A nanobody against the helix and strand face of CbiX

The binder covered a surface where a helix runs beside an exposed strand in the cobalamin biosynthesis protein CbiX from Rhodocyclales. All structures were computed, and every change in binding was a prediction rather than a measurement.

The target, possibly a single domain of the protein: MDALILLAHGARDPDWAAPLRRLQEVVGRQTDAEVHLAFLEFMLPTLPVAIDTAVERGASRISVLPVFLAQSGHVKRDLPEILAQAQSRHPQVSLDLYPALGEAPEVIAALAAAALRAHDGA

The starting nanobody: QVQLVESGGGLVQPGGSLRLSCVASGFTFGAWQTNWFRQAPGKEREFVAGVYYDDDITYYADSVKGRFTVSRDDAKNTVYLQMNSLKPEDTGVYYCKRGSAGPGVFLWGQGTQVTVSS

Modelled complex:
């Protein structure tokens, strides 16, 4: 089966992830893939653990989708290393890394529309 | 039709070099991830090297670090694997896997054989 890992930065405030859990729900209703959350910092599970868990549940293809506006230099170096190490642990699984969501044109358009509605409503 | 074709494999002596190519056809190259894998007879397929994003961030398995280099030529829709200082342990079928930045399309090539022996 397929798994989709929504990857977020994480924060010390546990409520920080509420929009991400909402995203997980919305995506999960539109796919047969298992949808997981993972975090880089401060929150569990971490990305390596989320990958291992998805494989243990029978995933043969795992897509990693960074829920970021943009990627920092540290993130750009850390993600390929995490994926390469996970690929070594699971040589028969396909690990697919997507560009950050904020770089997608449809996401930029949605953010722009929301920004304009906020401005015009003020 | 969209496909990946690997080439450049062959028989080489230990210490020799080969350059593998992974050419995409059927669409403009826009991959965010291209990985090289290899599989020796009787072994599981293993990650070798990858290039990520549109700014040449690369990562290598420890067994090939310092000997192999990944590069890309977007004008030719090609990713290369330069393999130097080859060892018998590098023998196997080499595959490229490519992911597009778009709707989540990931493709595998058919593989190219590399044999390192005296």
């Amino acid at each position: 089966m397929d798994a989709l890992i929504l990857l977020a930065h994480g924060a010390r405030d546990p409520d920080w992830a509420a929009p991400l859990r909402r995203l997980q729900e919305v995506v999960g209703r539109q796919t047969d893939a298992e949808v997981h959350l993972a975090f880089l910092e401060f929150m569990l599970p971490t990305l390596p653990v989320a990958i291992d868990t998805a494989v243990e549940r029978g995933a043969s293809r795992i897509s990693v989708l960074p829920v970021f506006l943009a990627q920092s230099g540290h993130v750009k170096r850390d993600l390929p290393e995490i994926l390469a190490q996970a690929q070594s642990r699971h040589p028969q699984v396909s690990l697919d890394l997507y560009p950050a969501l904020g770089e997608a044109p449809e996401v930029i358009a949605a953010l722009a529309a929301a920004a304009l509605r906020a401005h015009d409503g003020a | 039709q969209v496909q990946l074709v690997e080439s450049g494999g062959g028989l080489v002596q230990p210490g020799g070099s080969l350059r593998l190519s992974c050419v995409a056809s059927g669409f403009t190259f826009g991959a965010w991830q291209t990985n090289w894998f290899r599989q020796a007879p009787g072994k599981e397929r293993e990650f070798v090297a990858g290039v990520y994003y549109d700014d040449d961030i690369t990562y290598y398995a420890d067994s090939v670090k310092g000997r192999f280099t990944v590069s890309r030529d977007d004008a030719k829709n090609t990713v290369y694997l330069q393999m130097n200082s080859l060892k018998p342990e590098d023998t196997g079928v080499y595959y490229c896997k490519r992911g597009s930045a778009g709707p989540g399309v990931f493709l595998w090539g058919q593989g190219t054989q590399v044999t390192v022996s005296s």

Residues were numbered sequentially along each chain, without an antibody numbering scheme. At the outset, the binder's CDR2 lay against the target helix bearing K76, P80 and A84, while CDR1 and CDR3 met the strand around target L95, D96 and L97. Each variant was made from, and compared with, the best design so far, called the working design.

With Y to W at position 52, Y to F at 53, D to N at 55 and K to D at 97, the first variant was predicted to rank below the working design. No reliable pose emerged. The substitutions removed the hydroxyl of binder Y53, which had hydrogen-bonded to target Q71, and the charges that paired with target K76 and D96. An aspartate facing D96 may also have been repelled, but the effects could not be separated.

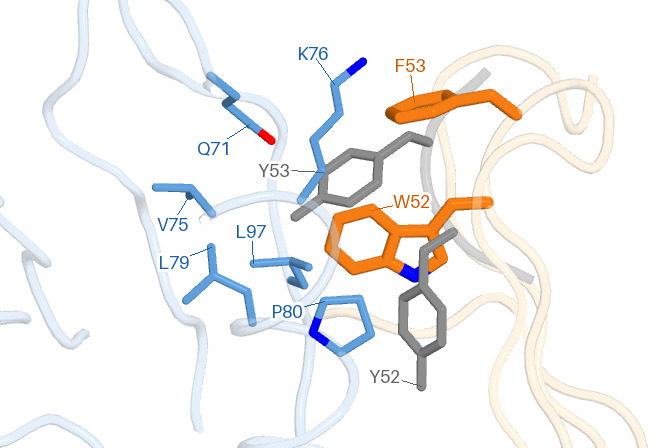
Y to F at 53 and Y to W at 52, laid onto the earlier pose near target Q71, K76, P80 and L97, with old side chains gray, new ones orange and target residues blue. These views use one predicted model apiece and draw its polar contacts as dashes; only those that persist from model to model count as bonds in the text.

Modelling Q to L at position 33, in CDR1, suggested poorer binding. The glutamine had hydrogen-bonded to the backbone of target L95 and L97. An exposed strand edge offers polar groups that leucine cannot satisfy, which probably explained why the variant found no settled position.

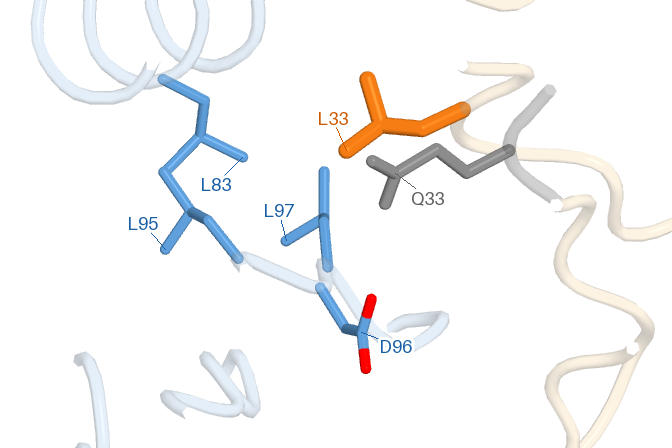
Q to L at 33, beside target L95, D96 and L97.

For W to Y at position 32, A to R at 101, G to S at 102 and G to F at 104, the prediction was improved binding. Binder G104 in CDR3 had only grazed target Y98. The phenylalanine instead nestled among target D2, A3, L4, A33, R61, I62 and S63, and its backbone hydrogen-bonded to R61. Binder R101 added a backbone hydrogen bond to target Y98, while Y32 kept the contact with target P99 and S102 remained marginal. Burial of the new ring was a plausible source of the gain, although this variant did not isolate it. All four substitutions entered the working design.

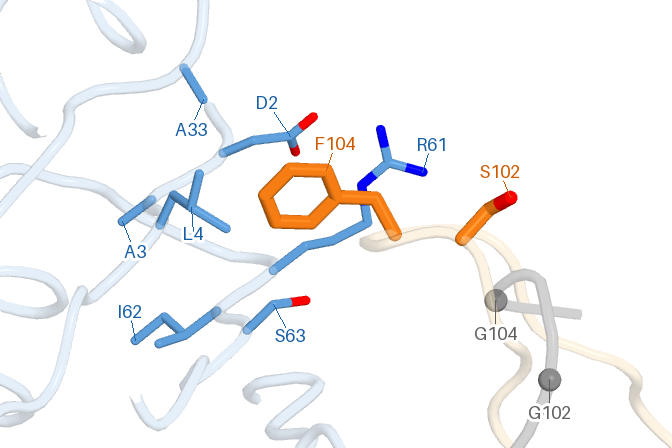
G to F at 104 and G to S at 102, with the old binder laid onto the new pose near target L4, R61, I62 and S63.

After Y to R at position 53, R to A at 101, S to R at 102 and F to Q at 106, predicted binding moved downward. The complex could not be placed with confidence. Binder Y53 had rested on target K76, P80 and L97, and F106 on target S94 and D96. Losing both rings and bringing a positive charge near K76 could each have contributed.

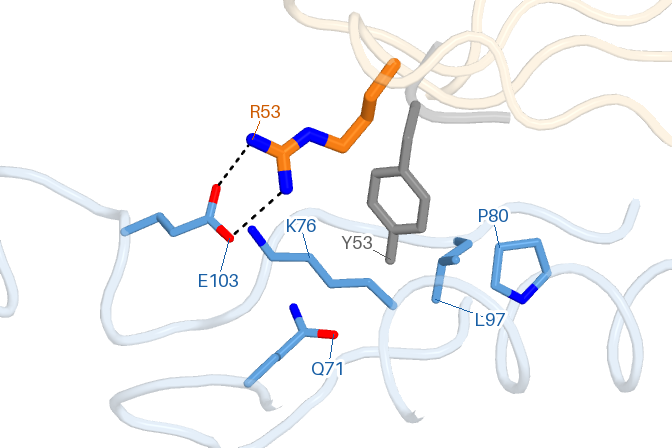
Y to R at 53, near target Q71, K76, P80 and L97.

Once Y to I at position 52, Y to W at 59, K to Q at 97 and P to H at 103 were introduced, binding was expected to decrease sharply. The original residues had touched target P80, A84, S94, and L4 with Y98, respectively. With helix and strand contacts altered together and no credible pose, no single cause could be assigned.

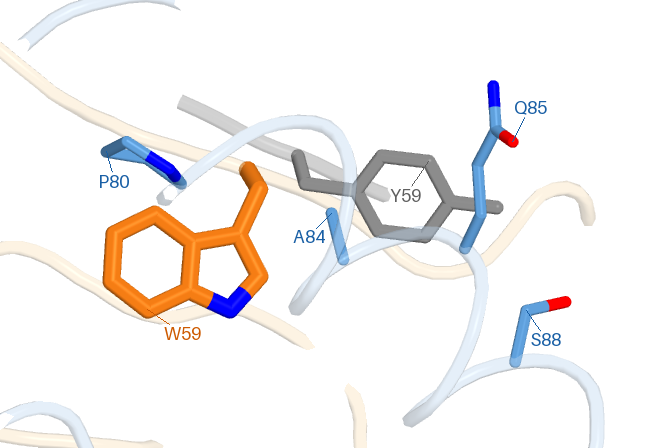
Y to W at 59, near target P80, A84 and S88.

The calculations indicated that Q to R at position 33 strongly disfavored complex formation. No dependable pose remained. Arginine can donate hydrogen bonds, but it is longer than glutamine and its side chain cannot accept them. The backbone of target L95 and L97 therefore seemed to need more than polarity alone.

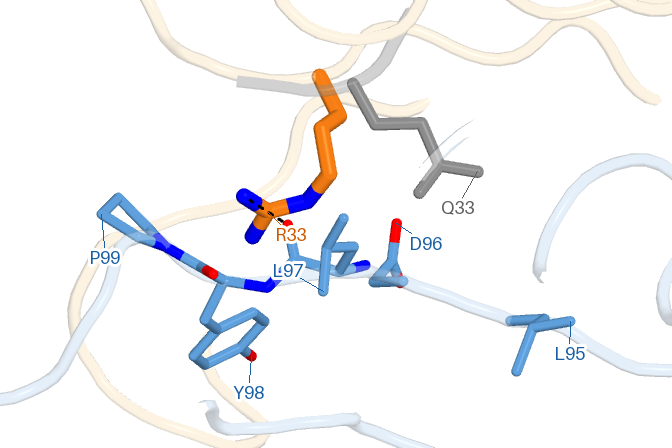
Q to R at 33, along target L95, D96 and L97.

With Q to H at position 33 and F to N at 104, the binder likely ranked far below the working design, and its placement became uncertain. Histidine may not have reproduced the amide's reach to the target strand, and asparagine offered little nonpolar surface to target L4 and I62. Either could have sufficed.

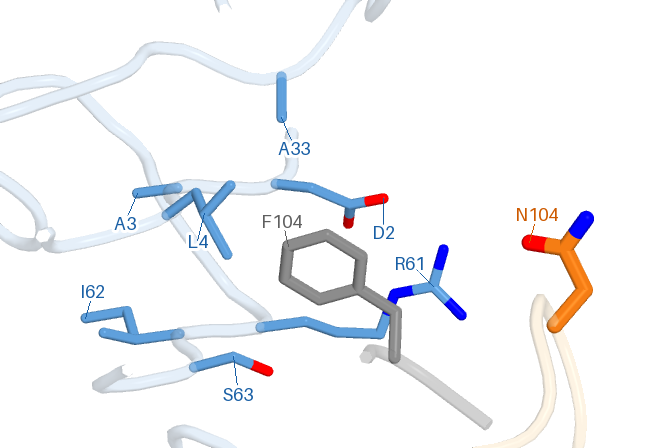
F to N at 104, laid onto the earlier pose among target L4, R61, I62 and S63.

Modelling Y to W at position 52 with R to Y at 101 suggested much poorer binding and gave no convincing complex. The larger indole may have crowded the helix at target P80. Binder R101 had bonded to target Y98 through its backbone, which tyrosine could in principle also do, so that contact did not explain the loss.

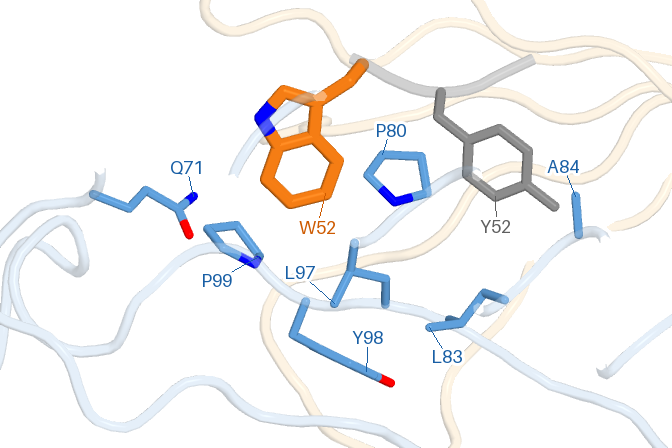
Y to W at 52, near target P80, L83 and L97.

For I to W at position 57 and F to G at 104, the prediction was severely impaired binding, with no stable arrangement found. Binder I57 had fitted against target K76 and P80, where tryptophan may have been too bulky. Glycine meanwhile withdrew the ring from the site around target L4 and I62.

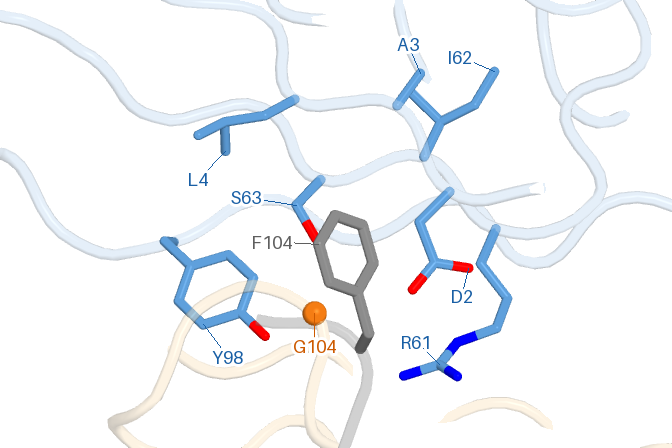
F to G at 104, facing target L4, R61, I62 and S63.

After N to P at position 35, Y to A at 52, G to A at 99 and R to P at 101, predicted binding fell steeply and the pose was unresolved. Binder N35 had made no lasting target contact, and G99 had only brushed target D96. Prolines restrict the backbone and lack an amide hydrogen, so they may have distorted the binder or broken its bond to target Y98. Alanine at 52 also offered less surface to target P80.

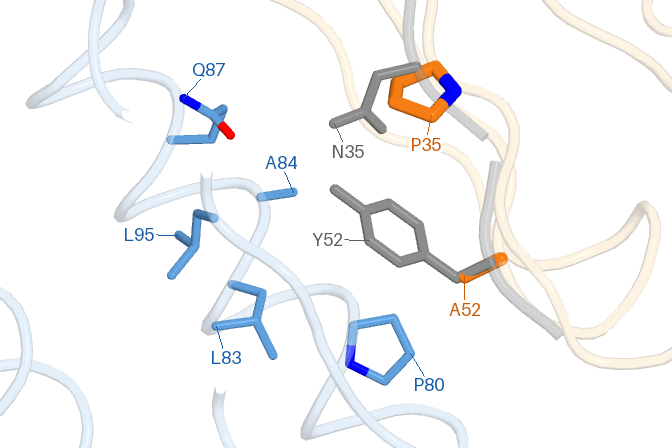
Y to A at 52 and N to P at 35, laid onto the earlier pose near target P80, L83 and L95.

Once A to T at position 31 and Y to F at 59 were introduced, binding was expected to increase. Binder T31 made a faint new contact with target P99, and F59 rested on target A84 as the tyrosine had, suggesting that the hydroxyl was dispensable. Elsewhere, binder E44 gained target Q92 and Y52 gained target L97, while Y53 left target K76 and P80. This rearrangement did not clearly explain the gain. Both substitutions were carried forward.

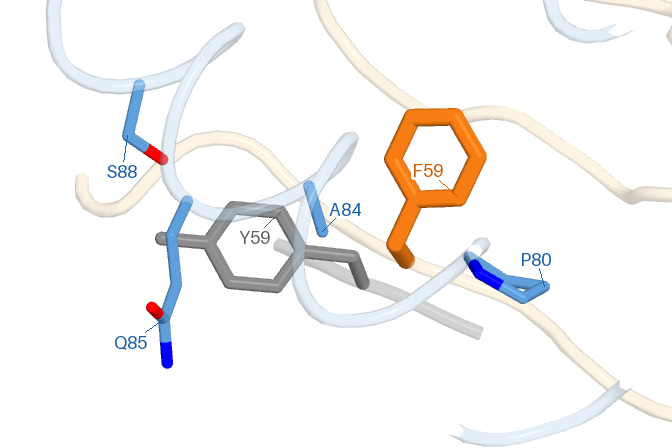
Y to F at 59, near target P80, A84 and S88.

The calculations indicated that Y to L at position 52 favored complex formation. The tyrosine had touched target P80 and L97, whereas leucine lay against L83 and L97, bridging helix and strand. Binder F59 also reached target L83, Y53 regained its hydrogen bond to target Q71, and S100 formed a backbone hydrogen bond to target Y98. A compact aliphatic side chain apparently suited these two target leucines. Isoleucine and alanine had appeared here only with other substitutions, so their own merits remained unknown. The leucine joined the working design.

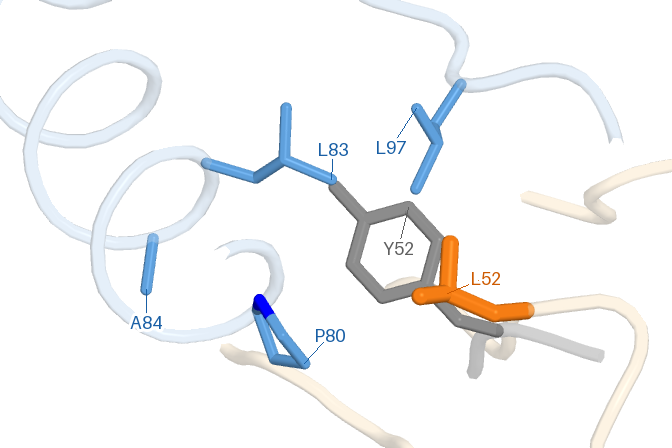
Y to L at 52, among target P80, L83, A84 and L97.

With Q to L at position 33, now in this later background, the binder likely ranked far below the working design. Besides bonding to the backbone of target L95 and L97, the glutamine had come to lean on D96. Leucine again yielded no trustworthy pose, suggesting that packing gained elsewhere could not replace these hydrogen bonds.

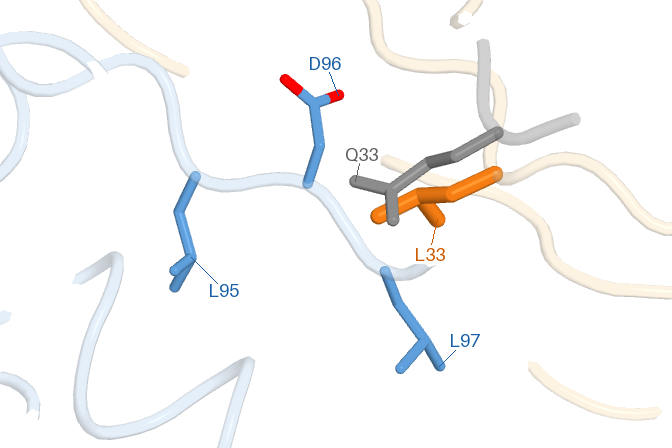
Q to L at 33, against target L95, D96 and L97.

Modelling F to L at position 106, in CDR3, suggested much poorer binding. The ring had spanned target R61 and D96, but leucine kept only R61. Farther away, binder L52 lost target L83, and both the D54 salt bridge and the I57 contact with target K76 disappeared. The broad ring may have helped to hold the whole binder in register.

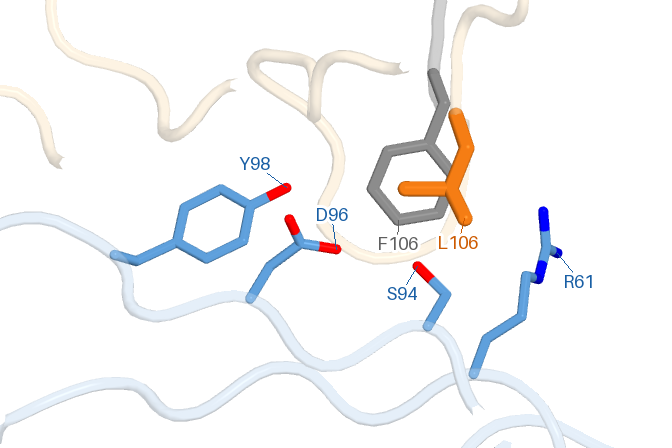
F to L at 106, near target R61, S94 and D96.

For F to S at position 104, the prediction was severely impaired binding, without a well-defined complex. A small polar side chain could hardly cover target A3, L4, A33 and I62 as the ring had. Made alone, this substitution gave the clearest evidence that the working design depended on that phenylalanine.

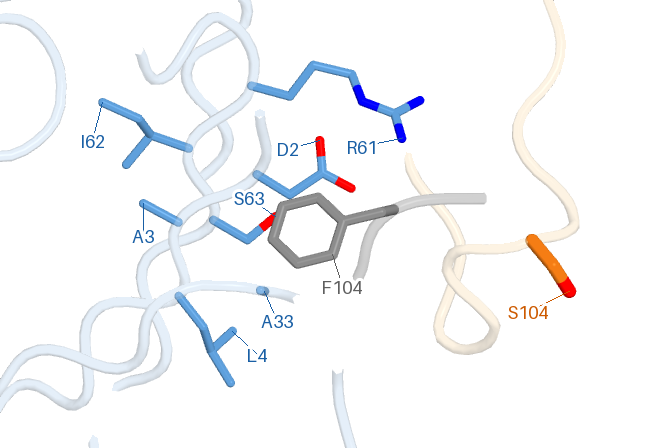
F to S at 104, laid onto the earlier pose among target A3, L4, A33 and I62.

After G to D at position 30 and D to E at 54, predicted binding dropped markedly and no firm pose was found. Binder D54 had formed a salt bridge with target K76, and glutamate kept the charge but lengthened its reach. Binder G30 had no steady target contact, though replacing it could have strained CDR1. The contacts left the cause open.

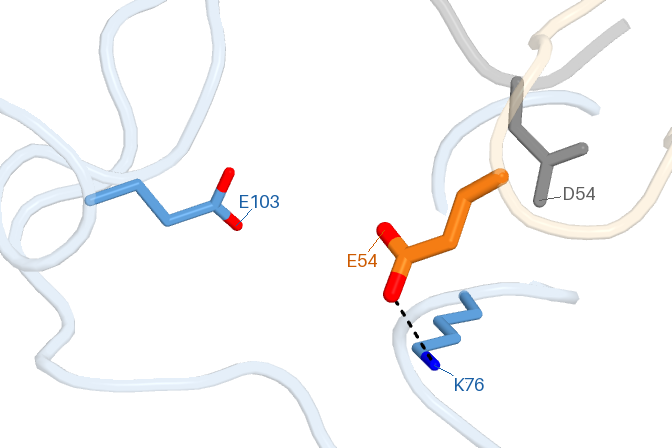
D to E at 54, near target K76 and E103.

Once Y to R at position 32, S to A at 102, P to L at 103 and F to I at 104 were introduced, binding was expected to decrease greatly. The binder's position was again undetermined. Binder Y32 had lain on target Y98 and P103 on target L4. Isoleucine kept position 104 nonpolar but lacked a flat ring, and losing the proline may have loosened CDR3, although neither effect was isolated.

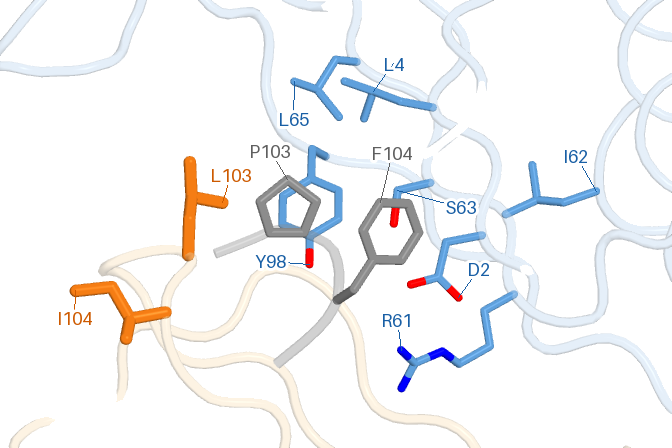
F to I at 104 and P to L at 103, laid onto the earlier pose near target L4, R61, I62 and Y98.

The best design overall was the variant with Y to L at position 52, which also carried T31, Y32, F59, R101, S102 and F104. It was predicted to bind far better than the starting nanobody, with moderate confidence in the modelled interface.

Its sequence was: QVQLVESGGGLVQPGGSLRLSCVASGFTFGTYQTNWFRQAPGKEREFVAGVLYDDDITFYADSVKGRFTVSRDDAKNTVYLQMNSLKPEDTGVYYCKRGSRSPFVFLWGQGTQVTVSS

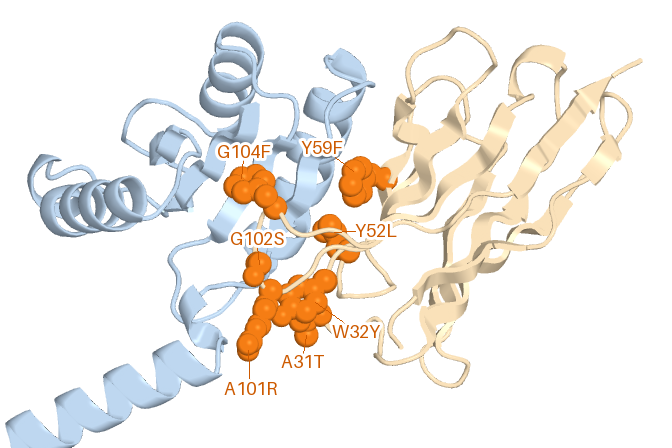
The whole final complex, with the target pale blue, the binder pale orange and side chains that differ from the start as orange spheres.

On this target, the predictions favored a polar anchor on the strand flanked by well-fitted nonpolar side chains. Single substitutions supported binder glutamine at 33 for the backbone of target L95 and L97, leucine at 52 for target L83 and L97, phenylalanine at 104 for the site around target L4 and I62, and phenylalanine at 106 across target R61 and D96. Less directly, they favored keeping binder Y53 by target Q71, F59 on the helix, and the charges of D54 and K97 opposite target K76 and D96. They argued against leucine or arginine at 33, a small polar residue at 104 and loss of the ring at 106. Tryptophan along the helix and new prolines also fared poorly, though only in combination with other substitutions.